# Changing a minibinder against YhcF

The target is YhcF, a GntR-family DNA-binding transcriptional regulator from Actinomycetes. The site spans its N-terminal strand, a nearby helix and neighboring segments.

Target sequence: MILSIDLDSEVPIYQQLRDRVVEAIASGELREGSQLPAIRQLGADLGINFHTVNKAYDLLRREGLLRVNRKTGAVIQRDPRSGPPGPGFAPDWEARLGTLLAEAVAHGVPAEEVLERCRGRLAAFAADAEEEPLNRR

Starting binder, 64 residues: SLREELRRRLRRLRRLAERYRREGWIVTPPIAAYFRNGRVIPPYFYARRPNGEEEVVVYSPEEQ

Predicted starting complex, target first:
């Protein structure tokens, strides 16, 4: 996975890290059972405070995407093939989606442009899946 | 572009990581990072055996 990071962004670094992991799961670069680096190891590798890495991993754990414990470390808990989302996913996600769409409407972005951009983003995740092709035949 | 090059290298390194996994290693996924200020961390992954043996595997064009 590629960790693109902007140390000067108003977006917290832990949010940027969380977002890159979520994107990697969606693209098939991370699968259920994938082992992530230890918090201190990733912090050292990136030159980022390990508390920042810990906060990103804690977000992922609370969202049901990561399992973290002292003995097994950090492991991806689910991917697109792991079955339907948990019961808490849809309400939280739909609320955030609603706010994001409202921003586009408030800026005068046409609905067809919003839909085209969404389609393009989803298509990008499918294109990355070619690196780890799924056997469908 | 830099992103496209990193993706190509990550894709090749993923194949090597899969070979390590088949040989009994516990591996992380390949990771690269780049920062807006231009700093780049080239592709790598960690490999560990259950006995505690550990390697850091870095992308090499000659081994692809």
């Amino acid at each position: 996975m590629i960790l693109s990071i902007d140390l000067d962004s108003e977006v917290p670094i832990y949010q940027q890290l969380r977002d890159r992991v979520v994107e990697a799961i969606a693209s098939g670069e991370l699968r259920e059972g994938s082992q992530l680096p230890a918090i201190r190891q990733l912090g050292a590798d990136l030159g980022i405070n390990f508390h920042t890495v810990n906060k990103a991993y804690d977000l992922l754990r609370r969202e049901g995407l990561l399992r973290v414990n002292r003995k097994t470390g950090a492991v991806i808990q689910r991917d697109p093939r792991s079955g339907p989302p948990g019961p808490g996913f849809a309400p939280d996600w739909e609320a955030r989606l609603g706010t994001l769409l409202a921003e586009a409407v408030a800026h005068g972005v046409p609905a067809e442009e919003v839909l085209e951009r969404c389609r393009g983003r989803l298509a990008a995740f499918a294109a990355d899946a070619e690196e780890e092709p799924l056997n469908r035949r | 572009s830099l992103r496209e090059e990193l993706r190509r290298r990550l894709r090749r390194l993923r194949r090597l990581a899969e070979r390590y996994r088949r040989e009994g290693w516990i591996v992380t996924p390949p990771i690269a990072a780049y920062f807006r200020n231009g700093r780049v961390i080239p592709p790598y992954f960690y490999a560990r055996r259950p006995n505690g043996e550990e390697e850091v595997v870095v992308y090499s064009p000659e081994e692809q």

All structures and binding effects here come from computation, not from laboratory measurement. Each candidate changes the incumbent, the best binder so far, and is compared with it.

## I31->K

I31, on the binder's first strand, packs against target M1, L3 and P37. Modeling suggests that with I31->K the binder loses much of its affinity. No reliable pose emerges, probably because this nonpolar patch accommodates a charge poorly.

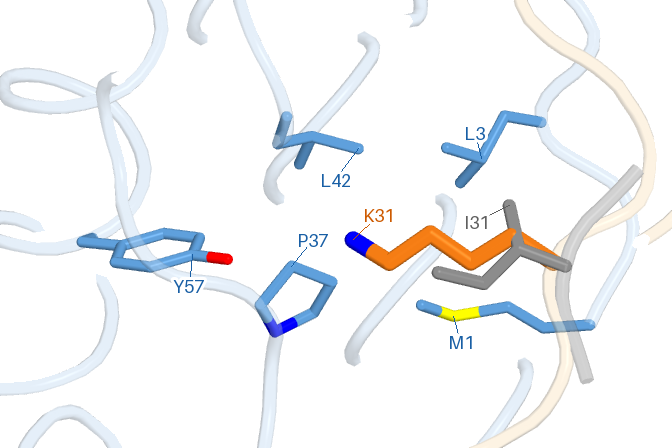
I31->K laid onto the earlier pose near target M1, L3, P37, L42 and Y57, with the old side chain gray, the new orange and target residues blue. Here and below, any dashes link polar atoms that lie close in one sampled model; some don't hold up in repeat predictions, and the text doesn't count them.

## I41->G

I41, on the second strand, rests against target L46. Predicted binding is diminished by I41->G, and the pose becomes uncertain. Glycine removes the hydrophobic contact and may also loosen the strand.

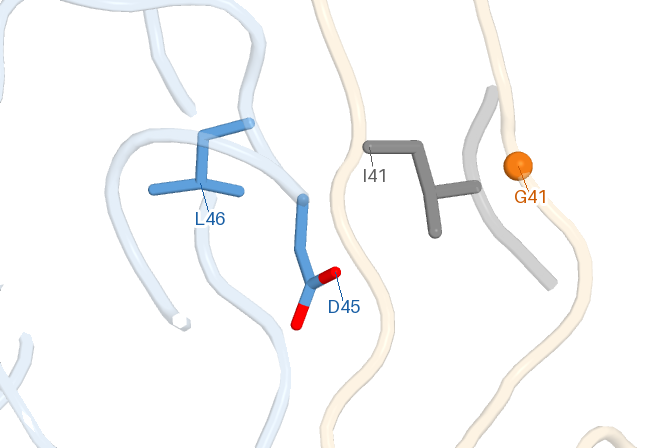
I41->G near target D45 and L46.

## R7->G

R7, in the binder's helix, only grazes target I2 and E131. Here R7->G keeps modeled binding steady. Glycine still brushes I2, and the arginine apparently adds little. The starting design remains the incumbent.

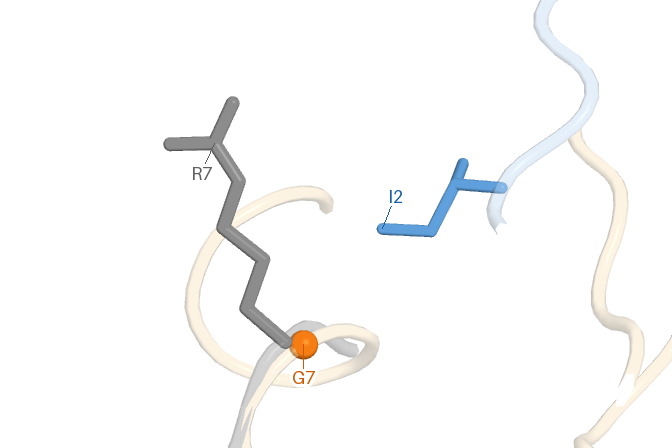
R7->G near target I2.

## L6->F/A32->E

Helix residue L6 packs against target I2, while first-strand A32 forms backbone hydrogen bonds with target M1 and L3. Binding-wise, the variant is predicted to be impaired. With no dependable pose, neither the larger ring nor the new charge can be singled out.

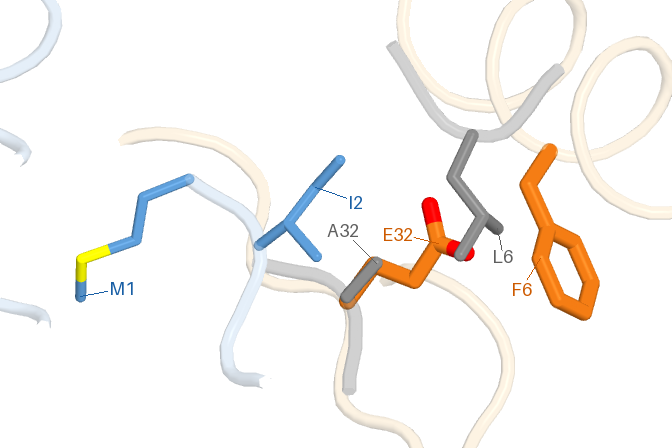
L6->F/A32->E near target M1 and I2.

## Y34->I

Y34, on the first strand, touches target I2 and S4 and pairs with the backbone of L3 and I5. With Y34->I, the binder is expected to bind more strongly. Isoleucine keeps the pairing and the I2 contact, and its β-branched shape plausibly suits the strand. Binder R3 now hydrogen-bonds to target S4 and binder I26 meets target Q35, while binder L6 leaves I2. This candidate becomes the incumbent.

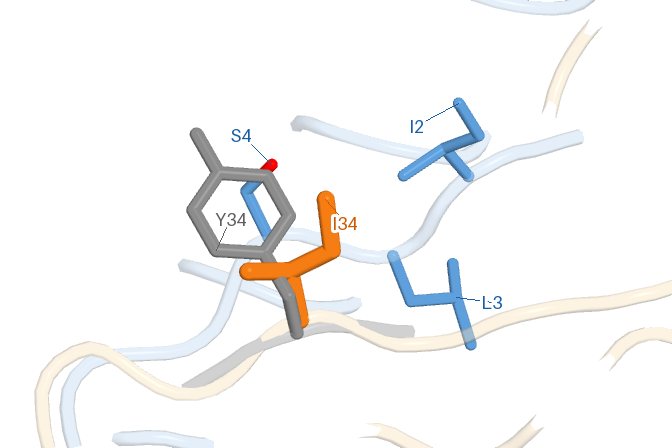
Y34->I near target I2, L3 and S4.

## R36->K/V56->K

Loop residue R36 bonds to the backbone of target I5 and forms a salt bridge with target D6. V56, on the fourth strand, has no lasting target contact. Versus the incumbent, this variant is predicted to be the stronger binder. K36 preserves arginine's contacts, and K56 adds a salt bridge to target D45, a likely but unisolated source of the gain. Both changes carry forward.

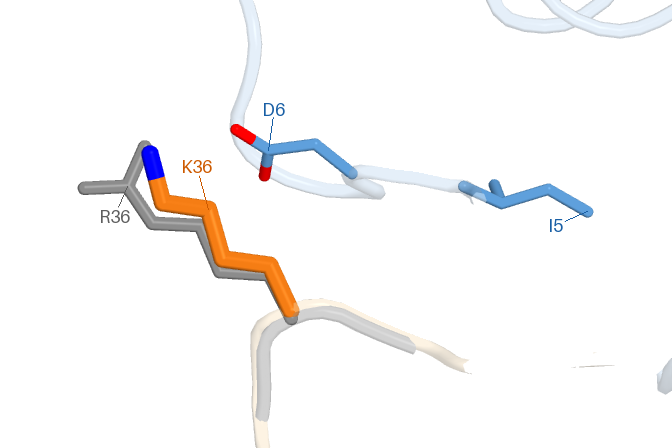
R36->K near target I5 and D6.

## I26->Q/K36->R

Loop residue I26 lightly touches target Q35, and K36 holds target I5 and D6. Modeling suggests that the binder retains its affinity. Both replacements reproduce the old contacts, so either basic residue seems to serve at 36. The incumbent stays.

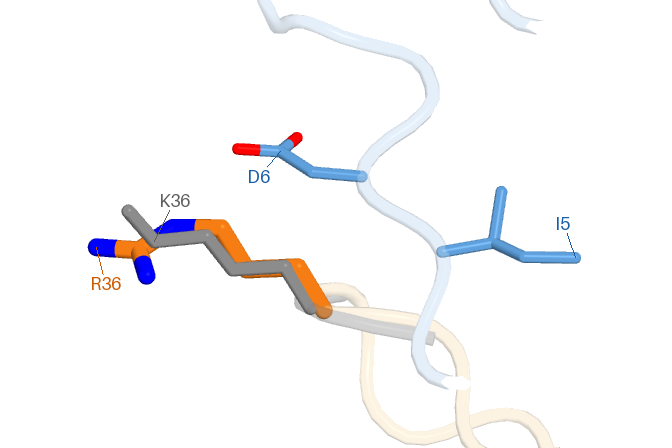
K36->R near target I5 and D6.

## T28->L/A32->W

Loop residue T28 packs against target Q35 and P37, and A32 pairs with target M1 and L3. Computed binding is greatly diminished. The pairing survives and new contacts appear, including binder L28 with target L36 and binder R48 with target Q35 and T72. However, binder R3 loses target S4 and binder A33 loses target L3. Bulk at 32 may shift the strand, though the two changes are not separated.

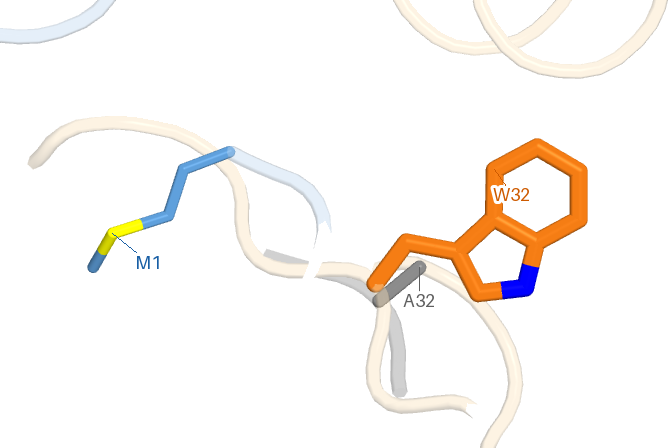
A32->W near target M1.

## A32->L/I41->N

A32 pairs with the target's strand, and I41 in this incumbent only skims target D45 and L46. Here the two changes sharply lower predicted binding. L32 keeps the pairing and N41 bonds to the D45 backbone. Binder R3 and A33 again lose their partners, and binder K36 loses its salt bridge to target D6, suggesting a disturbed fit along the strand.

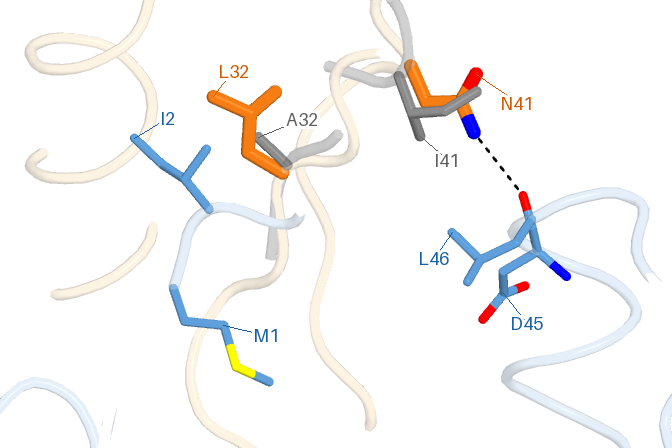
A32->L/I41->N near target M1, I2, D45 and L46.

## A33->I/Y44->N

First-strand A33 touches target L3, while third-strand Y44 packs against and hydrogen-bonds to target D45. In the model, binding is severely impaired. I33 reaches both L3 and target L46, but N44 hardly meets D45, and binder R39 loses its bond to the L46 backbone. Crowding at 33, loss of the tyrosine, or both could be responsible.

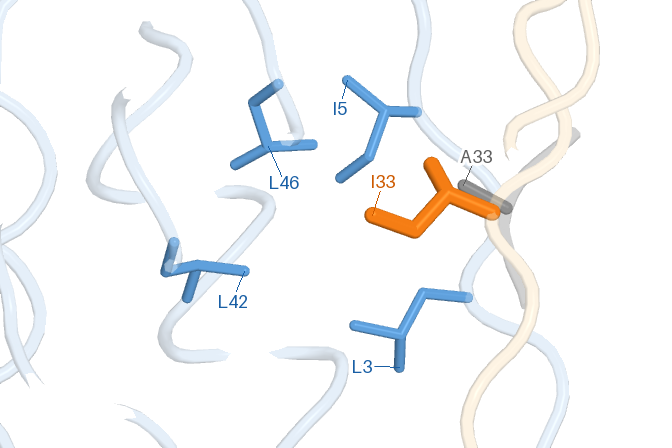
A33->I near target L3, I5, L42 and L46.

## P50->A

P50 lies in a binder loop with no persistent target contact. With P50->A, the binder is expected to bind about as strongly. Alanine also stays clear of the target, which probably explains the tolerance. The change is not kept.

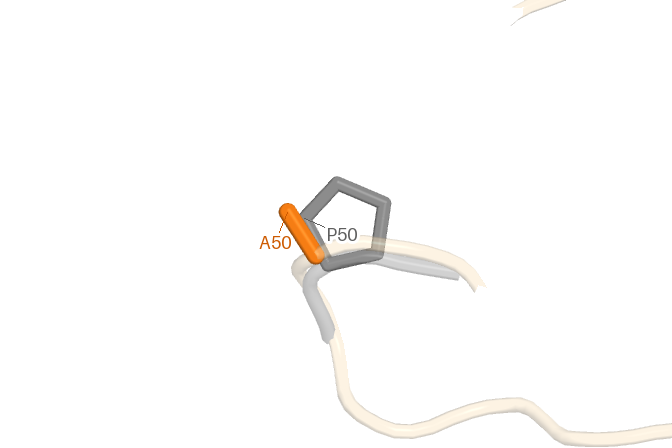
P50->A, with no target residue close enough to draw.

## A32->I/R39->V

A32 pairs with target M1 and L3, and second-strand R39 hydrogen-bonds to the backbone of target L46. Versus the incumbent, this is predicted to be a much weaker binder. I32 keeps the pairing and binder I41 settles onto L46, but V39 makes no steady contact. Binder R3 and A33 lose their partners once more, a pattern that casts suspicion on enlarging 32.

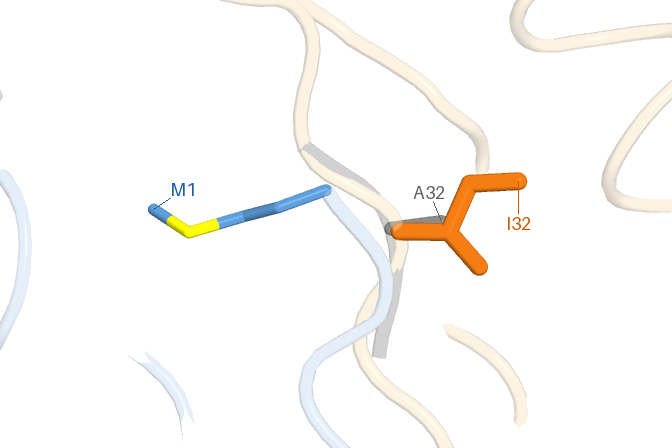
A32->I near target M1.

## F35->P/E54->R

First-strand F35 packs against target I5, L7 and L46, and fourth-strand E54 hydrogen-bonds to target Q41. Modeling suggests a large loss of affinity. P35 only brushes I5, R54 finds no partner, and binder A33 and R39 lose their contacts. Proline likely both vacates the hydrophobic patch and distorts the strand, though R54 may share responsibility.

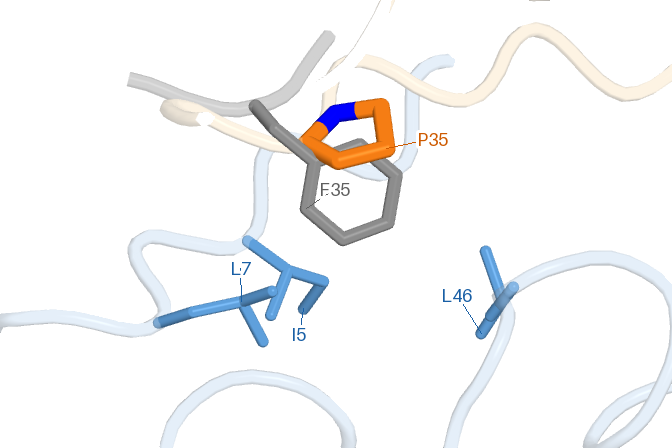
F35->P near target I5, L7 and L46.

## L10->V/A32->L

Helix residue L10 packs against target I2, and A32 pairs with target M1 and L3. Predicted binding is diminished. L32 keeps the pairing, but the shorter V10 no longer reaches I2. Binder R3, A33 and I34 lose contacts with the target's strand, which apparently outweighs new packing on target L36, L46 and T72.

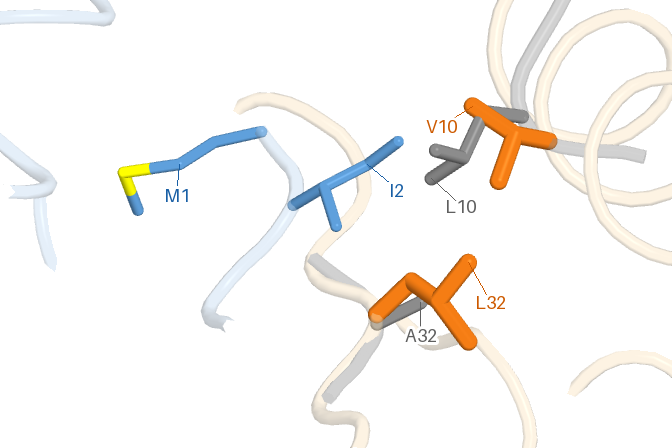
L10->V/A32->L near target M1 and I2.

## R39->K

R39 bonds to the backbone of target L46. Here R39->K keeps computed binding steady. Lysine only grazes target L46 and G47, so that hydrogen bond seems dispensable, at least while the charge remains. The incumbent is unchanged.

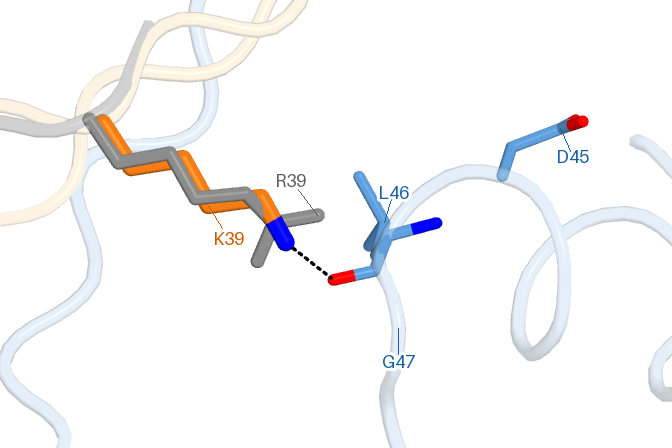
R39->K near target D45, L46 and G47.

## P29->A/N37->D

Loop residue P29 packs against target L30, while N37, in another loop, has no steady target contact. Binding-wise, the variant is predicted to be improved. A29 forms a backbone hydrogen bond with target Q35, plausibly using the amide hydrogen that proline lacks. Binder T28 gains target L36, and binder L6 regains target I2. D37 makes no contact, though an indirect contribution is possible. Both changes are kept.

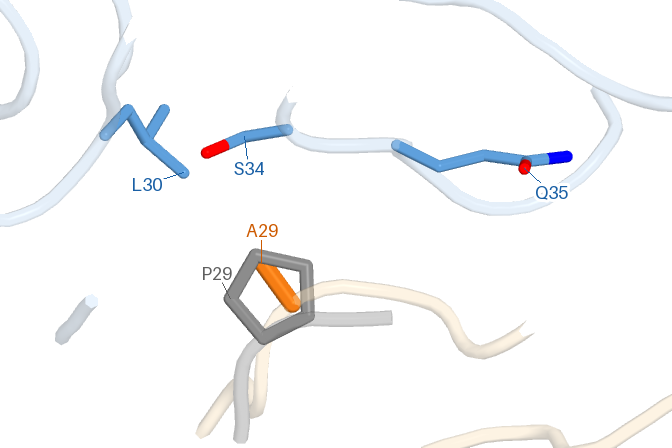
P29->A near target L30, S34 and Q35.

## The final design and what the target wants

The best design carries P29->A/Y34->I/R36->K/N37->D/V56->K. It is predicted to bind far better than the start, with a confidently modeled interface.

Final sequence: SLREELRRRLRRLRRLAERYRREGWIVTAPIAAIFKDGRVIPPYFYARRPNGEEEKVVYSPEEQ

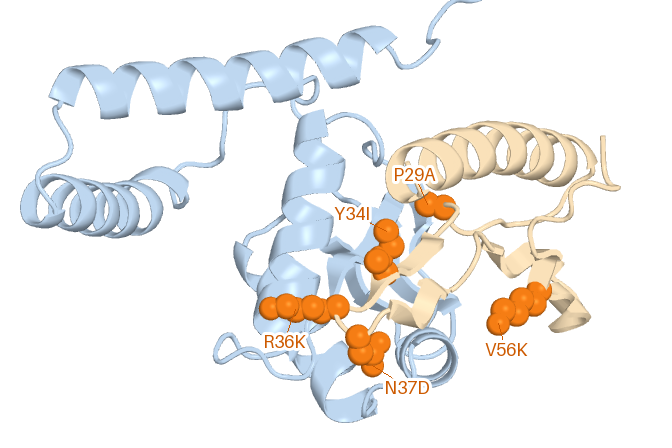
The final complex, with the target pale blue, the binder pale orange and side chains that differ from the start as orange spheres.

The predictions favor a binder whose backbone at 30, 32, 34 and 36 pairs with target M1, L3 and I5. Hydrophobic side chains support that pairing: binder I31 against target M1, L3 and P37, binder F35 against target I5, L7 and L46, and binder L6, L10 and I34 against target I2.

Around this core, they favor lysine or arginine at 36 for target D6, and binder Y44, Y46 and K56 around target D45. Binder I41 covers target L46, binder E54 bonds to target Q41, and alanine at 29 offers its backbone to target Q35.

The models argue against lysine at 31 and glycine at 41. Larger residues at 32 or 33 and proline at 35 also look unfavorable, although they appear only in paired changes. Extra contacts elsewhere do not rescue candidates whose fit along the target's N-terminal strand deteriorates.